# Designing a nanobody against an anti-sigma factor antagonist

Target, an anti-sigma factor antagonist from Deferribacterales: MWEYKNEGGITTVITPPKSINYDTLEDFRKLVRELAESGCVKAVINMNRTIYIDSSGLGTLVKAAADLRHSGGDLRLAAVSPGITDILRITSLHKVLKVYKDTESALKSYG

Starting nanobody, numbered sequentially along its chain: DVQLVESGGGLVQPGGSLRLSCAASGRTSDVVMTGWFRQAPGKEREFVVAIFMSNRTEDAVSLEGRFTISRDNAKNTVYLQINSLRPEDTAVYYCASAERYTVGRRITPSSFDYWGQGTLVTVSS

Predicted starting complex, target first:
């Protein structure tokens, strides 16, 4: 299940389930829409408990990043496992998704 | 941390209306959800309604829409409007707030980090 926590009023830390796949992505899309509506458009995805992501998950993260960027924010990844880092590199998605060592670094990147 | 203070409880007639207030202070900018619960004598604390930072609301279906939550951000205050009051609505009403939320998970008392001390609503016979 997707969990989120607000940091300082405008930045949100999102914690995905262990596996990001088709079955859990609608909840994530609803969450992104809620963030856009609330003005909390600067998001960090804390991937520290996520060990699997499929192509639907990757595409959804990219679309969410684009949507939040359009609203003046962004979606940034933190604590991405080596396996998922390799997937981002092989698919060239590391060029469109910002990745940080940990949640603290990603939060600091917003300002 | 967040401090919550409920007010507005009292004695009301059946069919009447009442508005409860929940004044929040402290580190309120981190709150993602504020909710109302109630506890009748001898019963467990029951979910009534919640409001999210987006102003989306979620209410307990069994309460038939008689309970409406709203928020005044300038006053850091959340309100509970209770309409068409019935004797079974007699309870201590609690305000609660959370700094985190799990999407799709049923809202229970364990979903909340901070609690007020409650305000008593009594609906006369």
């Amino acid at each position: 299940m997707w969990e989120y926590k607000n940091e300082g009023g405008i930045t949100t830390v999102i914690t995905p389930p262990k596996s990001i796949n088709y079955d859990t992505l609608e909840d994530f899309r609803k969450l992104v829409r809620e963030l856009a509506e609330s003005g909390c458009v600067k998001a960090v995805i804390n991937m520290n408990r996520t060990i699997y992501i499929d192509s639907s998950g990757l595409g959804t993260l990219v679309k969410a990043a684009a949507d939040l960027r359009h609203s003046g924010g962004d979606l940034r990844l933190a604590a991405v496992s080596p396996g998922i880092t390799d997937i981002l590199r092989i698919t060239s998605l590391h060029k469109v998704l910002k990745v940080y060592k940990d949640t603290e670094s990603a939060l600091k990147s917003y300002g | 941390d967040v401090q919550l203070v409920e007010s507005g409880g009292g004695l009301v007639q059946p069919g009447g209306s009442l508005r409860l207030s929940c004044a929040a202070s402290g580190r309120t900018s981190d709150v993602v959800m504020t909710g109302w619960f109630r506890q009748a004598p001898g019963k467990e604390r029951e979910f009534v309604v919640a409001i999210f930072m987006s102003n989306r609301t979620e209410d307990a279906v069994s309460l038939e829409g008689r309970f409406t939550i709203s928020r005044d951000n300038a006053k850091n205050t959340v309100y509970l409007q209770i309409n068409s009051l019935r004797p079974e609505d007699t309870a201590v009403y609690y305000c609660a707030s959370a700094e985190r939320y799990t999407v799709g998970r049923r809202i229970t008392p364990s979903s909340f980090d901070y609690w007020g001390q409650g305000t008593l609503v009594t609906v006369s016979s």

All structures and binding effects described here are computed predictions, not laboratory measurements.

## Candidate 1

Q: With the starting nanobody as the template, what does Phe52→His + Ser54→Pro + Gly104→Ser do?

A: The candidate is predicted to bind far more weakly. In the template, binder Phe52 grazes target Tyr4 and Glu34, binder Ser54 rests against that glutamate, and binder Gly104 has no lasting partner. The candidate cannot be placed reliably on the target. Proline may distort the CDR2 loop, but the effects of the three changes cannot be separated here.

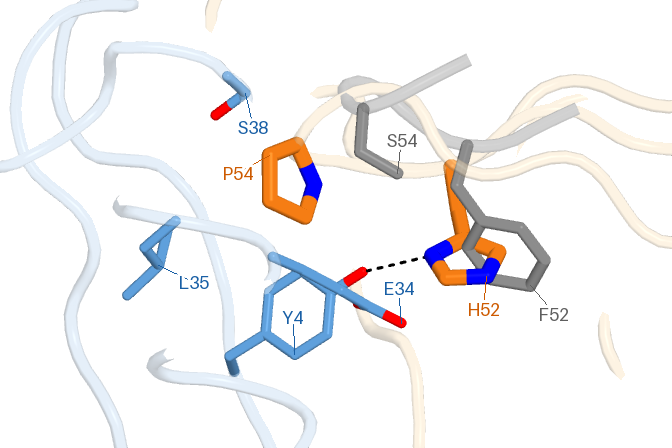
Ser54→Pro and Phe52→His, with old side chains in gray, new ones in orange, and target Tyr4, Glu34, Leu35 and Ser38 in blue. The close-ups each come from a single predicted structure, whose polar contacts are dashed; some don't hold up in repeat predictions, and the text doesn't count them.

## Candidate 2

Q: How does the nanobody fare with Ser54→Leu + Glu99→Asp + Arg100→Lys?

A: Predicted binding is much weaker, so the template stays. Its Glu99 lightly touches target Tyr4, Lys5 and Asn6, while its Arg100 lies against target Glu3 and Lys5. Both CDR3 replacements keep their charge but shorten their reach, and leucine puts hydrocarbon beside target Glu34. No dependable complex emerges to show which matters most.

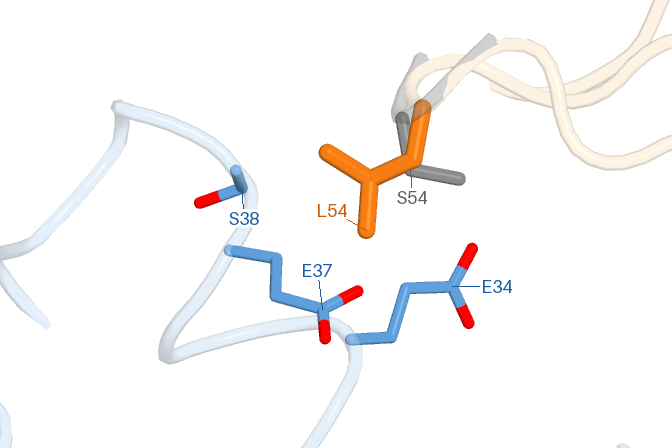
Ser54→Leu is shown with target Glu34, Glu37 and Ser38.

## Candidate 3

Q: What happens with Phe52→Leu alone?

A: This change is predicted to weaken binding and is dropped. Leucine still brushes target Tyr4 but loses the light contact with target Glu34. The flat phenylalanine ring may fill this space better than a smaller, branched side chain.

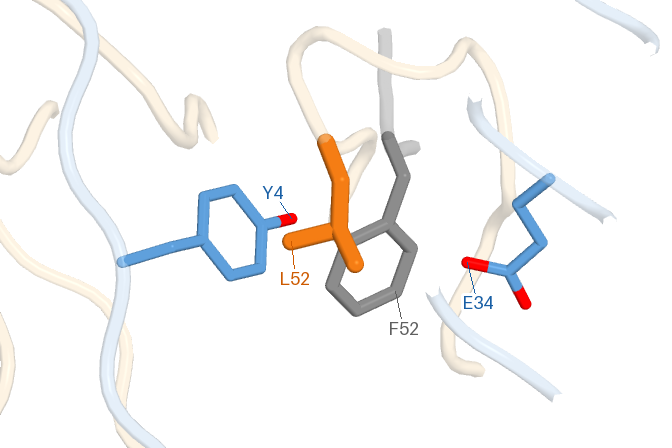
Phe52→Leu appears beside target Tyr4 and Glu34.

## Candidate 4

Q: And Phe52→Trp?

A: Predicted binding is far weaker than the template's. The light contacts with target Tyr4 and Glu34 give way to an uncertain binding arrangement. Being aromatic is evidently not enough, and tryptophan's double ring may be too bulky for this spot.

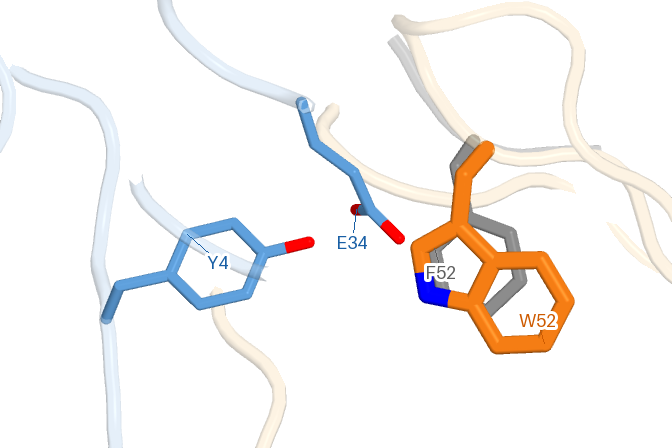
Phe52→Trp is drawn with target Tyr4 and Glu34.

## Candidate 5

Q: What is the effect of Ser29→Gly + Ser54→Asn + Thr102→Tyr?

A: Together they are predicted to weaken binding greatly. In the template, the backbone of Ser29 hydrogen-bonds to target Asn6, Ser54 meets target Glu34, and Thr102 sits against target Met1. The candidate's contacts cannot be trusted. Glycine could loosen CDR1, or the larger side chains could crowd their neighbours, but no single change can be blamed.

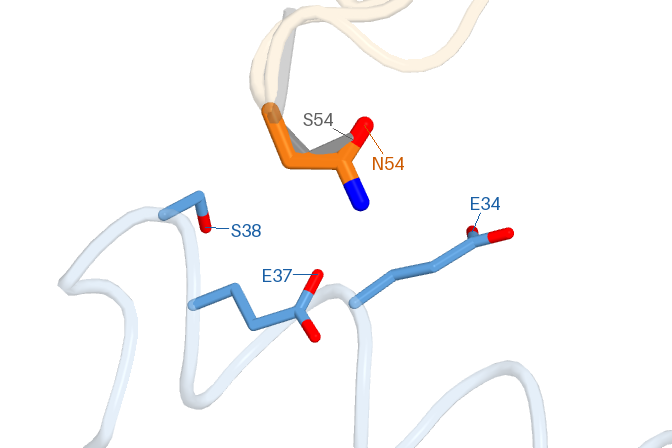
Ser54→Asn is shown near target Glu34, Glu37 and Ser38.

## Candidate 6

Q: What follows from Arg56→Ile in CDR2?

A: The nanobody is predicted to bind much more weakly, and Arg56 is kept. This arginine forms a salt bridge with Glu34 on a target helix. Isoleucine is short and uncharged, and with it no convincing complex forms. Since nothing else changes, the charge pair is probably an important anchor.

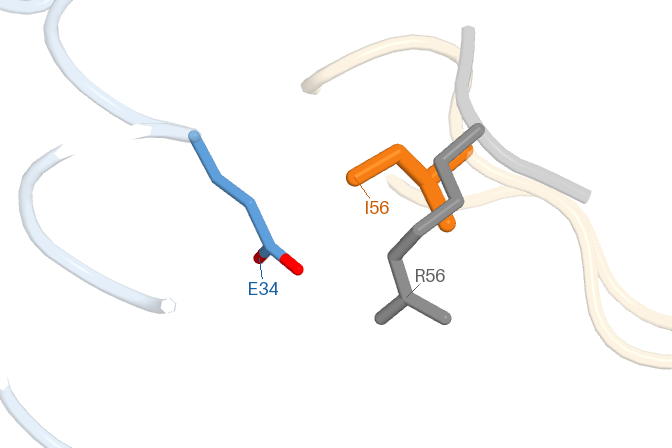
Arg56→Ile is pictured with target Glu34.

## Candidate 7

Q: How does Tyr101→Leu + Val103→Leu + Gly104→Tyr compare with the template?

A: Predicted binding is far weaker. The template's Tyr101 and Val103 form backbone hydrogen bonds with target Tyr4 and Trp2 respectively, much as neighbouring strands do in a sheet. Val103 also nestles among target Trp2, Tyr4, Asp27 and Leu31. The candidate has no reliable placement, perhaps because extra bulk at 103 or 104 disrupts this close fit.

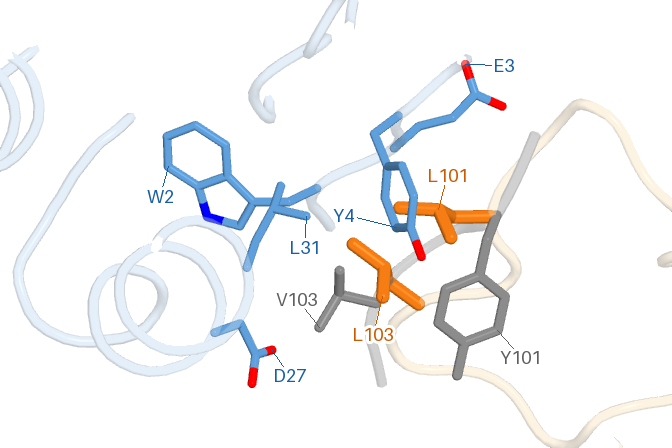
Val103→Leu and Tyr101→Leu are overlaid on the template's pose, with target Trp2, Tyr4, Asp27 and Leu31.

## Candidate 8

Q: What does Ser54→Arg do by itself?

A: It is predicted to weaken binding sharply. The template's serine lies against target Glu34, so a positive charge might seem suitable, yet the arginine version finds no clear position on the target. Space may matter more than charge here. That fits the candidates with proline, leucine or asparagine at 54, although they carry other changes too.

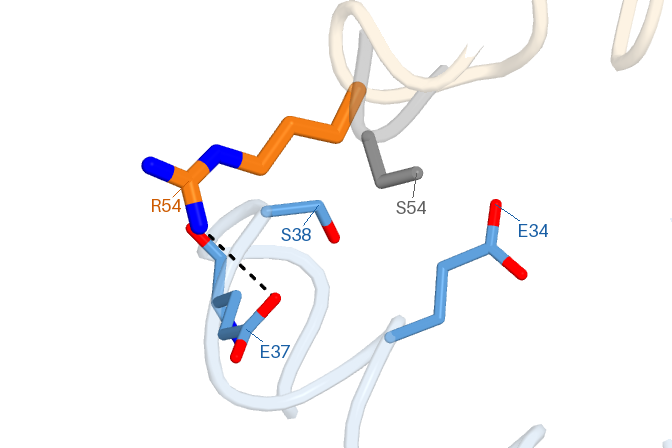
Ser54→Arg appears with target Glu34, Glu37 and Ser38.

## Candidate 9

Q: What comes of Phe52→Asn + Arg100→Asp + Thr102→His?

A: This candidate is predicted to bind far more weakly. Binder Arg100 sits near the like charge of target Lys5, but also against target Glu3, so aspartate may simply trade one repulsion for another. The binder also loses its ring at 52 and alters the side chain facing target Met1. Without a credible complex, the cause stays open.

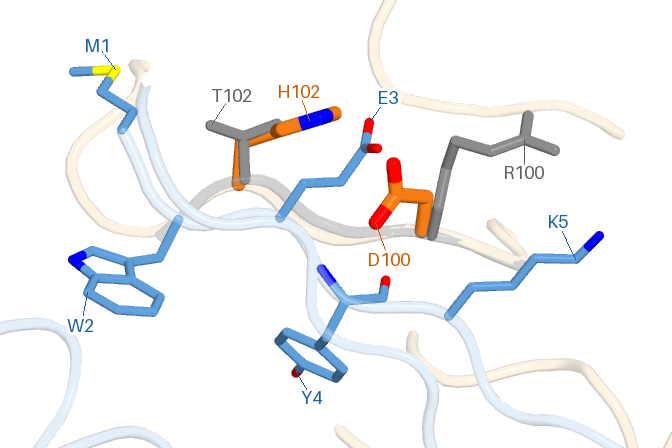
Arg100→Asp and Thr102→His are overlaid on the template's pose, alongside target Met1 through Lys5.

## Candidate 10

Q: What about Phe52→His without its companions from candidate 1?

A: Predicted binding is weaker, and the starting design remains the template. Histidine offers a smaller, more polar ring where phenylalanine skims target Tyr4 and Glu34, and its own contacts are uncertain. The loss is milder than in candidate 1, suggesting that Ser54→Pro, Gly104→Ser or both add to the cost there.

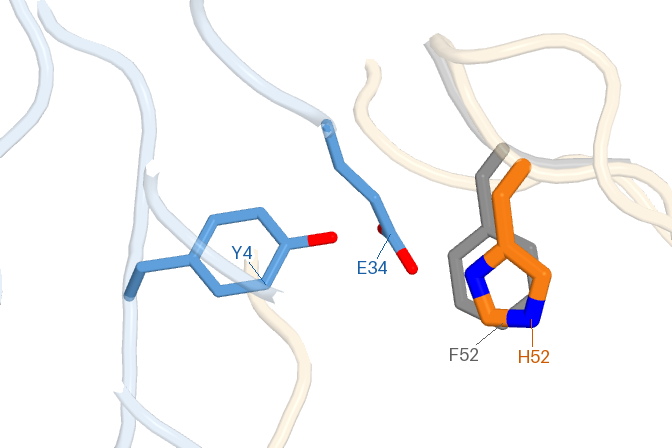
Phe52→His is shown beside target Tyr4 and Glu34.

## Candidate 11

Q: How does the nanobody fare with Asp30→Ser + Tyr101→Val + Gly104→Asn?

A: It is predicted to bind more tightly, and all three changes enter the template. Where glycine has no steady partner, Asn104 touches and hydrogen-bonds to target Asp27. Val101 preserves both backbone pairing and packing with target Tyr4. Ser30 gives up aspartate's hydrogen bond to the backbone of target Gly8 and only grazes target Asn6. The bond to Asp27 is a plausible source of the gain, but this candidate does not isolate it.

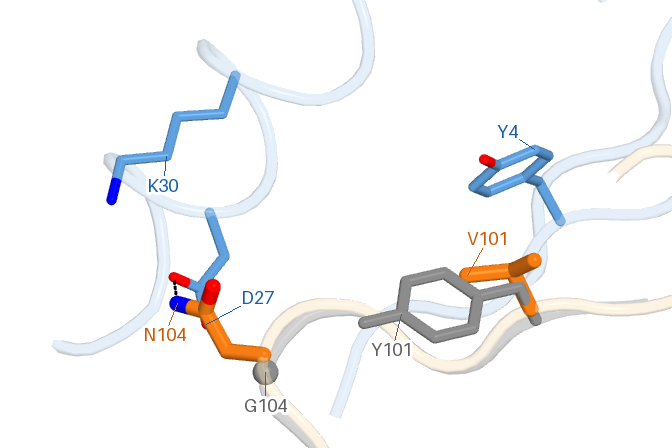
Tyr101→Val and Gly104→Asn are drawn with target Tyr4, Asp27 and Lys30.

## Candidate 12

Q: What does Val32→Ile in CDR1 do to this template?

A: The change is predicted to strengthen binding and is carried forward. Isoleucine keeps valine's contacts with target Tyr4 and Asn6 and also reaches target Lys5. Elsewhere, binder Glu99 gains a backbone-to-backbone hydrogen bond with target Asn6. Binder Ser54 switches from packing against target Glu34 to hydrogen-bonding with it, and now meets target Glu37. The extra carbon may fill a gap and help the neighbouring loops settle.

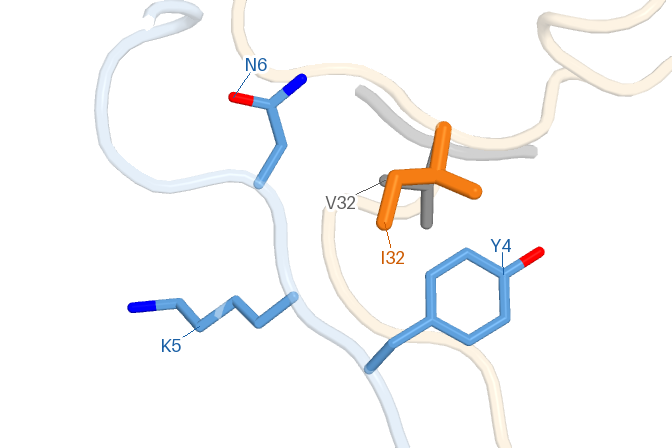
Val32→Ile appears alongside target Tyr4, Lys5 and Asn6.

## Candidate 13

Q: And the same substitution in CDR3, Val101→Ile?

A: Here predicted binding is weaker, so Val101 stays. Both residues pair with the backbone of target Tyr4 and rest against that residue. The contacts do not explain the difference.

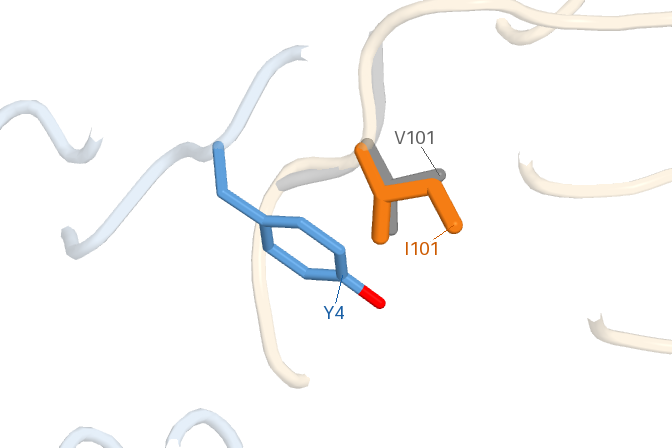
Val101→Ile is pictured with target Tyr4.

## Candidate 14

Q: What is the effect of Arg100→Gln?

A: The candidate is predicted to bind much more weakly and is set aside. Glutamine hydrogen-bonds to target Glu3 but loses arginine's packing against target Glu3 and Lys5. Binder Glu99 also loses its backbone bond to target Asn6, and binder Val103 loses contact with target Leu31. Meanwhile, binder Ser54 shifts its packing from target Glu37 to Glu34, and binder Thr102 picks up target Glu3. Arginine's long side chain may help hold CDR3 in position, a role the new hydrogen bond apparently cannot fill.

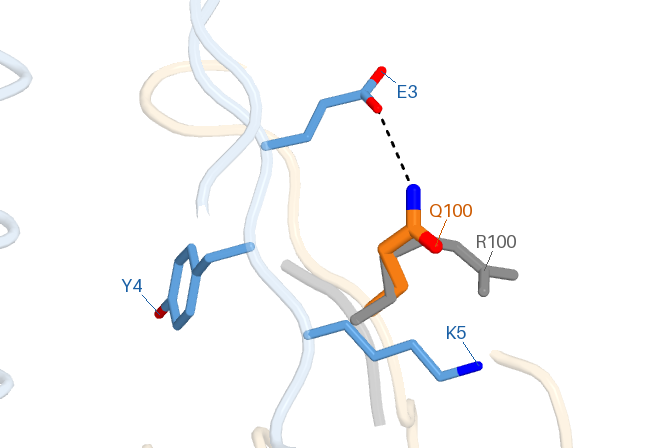
Arg100→Gln is shown with target Glu3, Tyr4 and Lys5.

## Candidate 15

Q: What happens with Thr102→Arg + Val103→Leu + Asn104→Tyr?

A: Predicted binding is far weaker, leaving the template unchanged. These changes replace the threonine against target Met1, the valine tucked beside target Trp2 and Leu31, and the asparagine bonded to target Asp27. No trustworthy arrangement results. Candidate 7 shares Leu103 and Tyr104, which suggests limited room along this stretch, though neither change is tested alone.

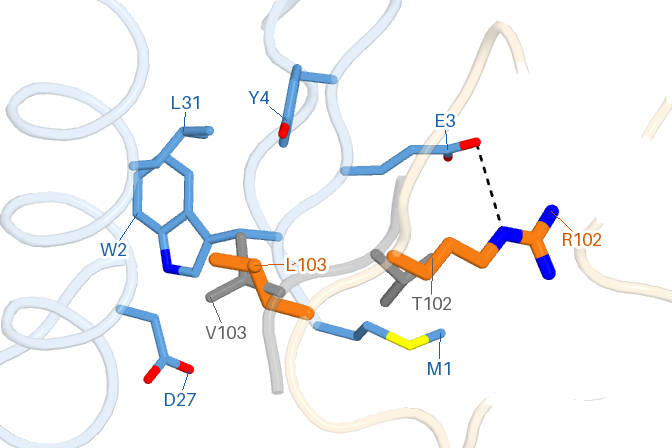
Val103→Leu and Thr102→Arg appear among target Met1, Trp2, Tyr4, Asp27 and Leu31.

## Candidate 16

Q: What does Asn104→Leu do alone?

A: It is predicted to weaken binding greatly, so Asn104 is retained. Leucine is close to asparagine in size but its side chain cannot hydrogen-bond to target Asp27, and the modelled complex becomes unreliable. The likely lesson is that this target carboxylate favors a hydrogen-bond donor over a hydrophobic neighbour.

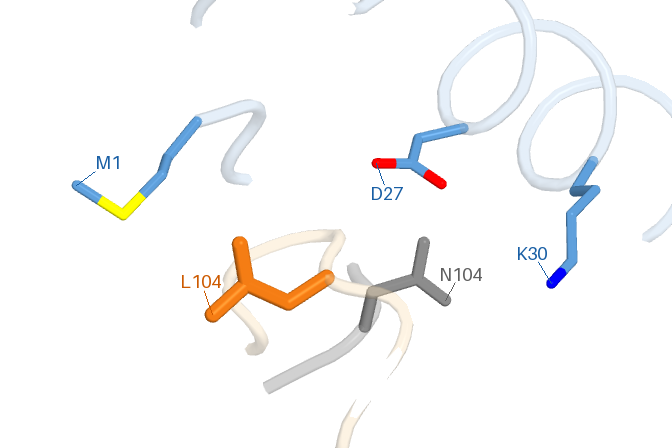
Asn104→Leu is drawn with target Met1, Asp27 and Lys30.

## Candidate 17

Q: What follows from Met53→Arg in CDR2?

A: Predicted binding is stronger, and Arg53 joins the template. Methionine at this stage lies against target Ser38. Arginine keeps that contact, extends to target Cys40 and hydrogen-bonds to the backbone of target Gly9. Its long stem seems to pack as methionine does, while its polar tip can reach a backbone oxygen in the target loop.

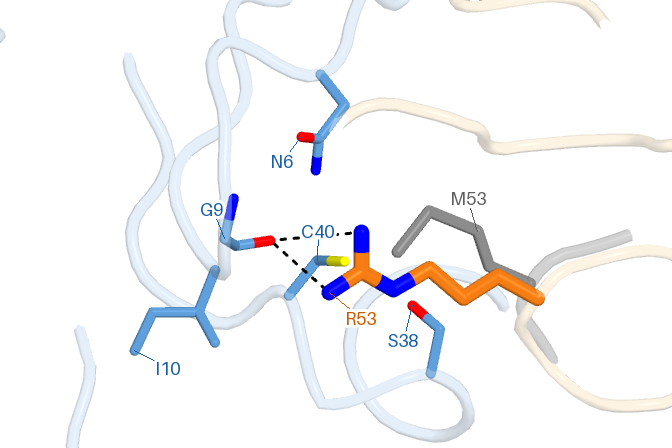
Met53→Arg is shown with target Asn6, Gly9, Ile10, Ser38 and Cys40.

## The resulting design

Candidate 17 is the best design overall: DVQLVESGGGLVQPGGSLRLSCAASGRTSSVIMTGWFRQAPGKEREFVVAIFRSNRTEDAVSLEGRFTISRDNAKNTVYLQINSLRPEDTAVYYCASAERVTVNRRITPSSFDYWGQGTLVTVSS

It carries Asp30→Ser + Val32→Ile + Met53→Arg + Tyr101→Val + Gly104→Asn. It is predicted to bind far more tightly than the starting nanobody, and its interface is modelled with confidence.

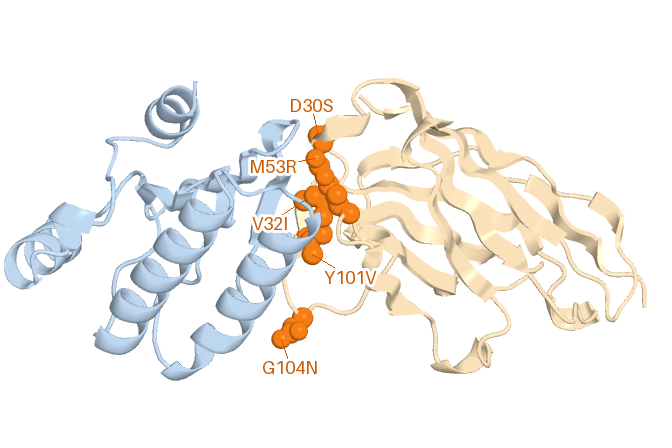
The whole final complex, with the target in pale blue, the binder in pale orange and the side chains that differ from the start as orange spheres.

## What this target wants from a binder

The predictions favor a CDR3 that runs along the target's N-terminal segment, with binder positions 99, 101 and 103 pairing backbone to backbone with target Asn6, Tyr4 and Trp2. Along this loop they favor the long arginine at 100, compact valines at 101 and 103, and asparagine at 104 to hydrogen-bond with target Asp27. In CDR1, isoleucine at 32 adds packing against the same target strand.

In CDR2, the predictions favor Arg56 for a salt bridge with target Glu34, a small serine at 54 to hydrogen-bond with that glutamate, and Arg53 to reach the backbone of target Gly9. Phenylalanine is preferred at binder position 52 despite its light contacts.

The changes to avoid, each predicted to weaken binding alone, are leucine, histidine or tryptophan at 52, arginine at 54, isoleucine at 56 or 101, glutamine at 100 and leucine at 104. Larger side chains at 102 and 103 also look unfavorable, although that evidence comes only from combined changes.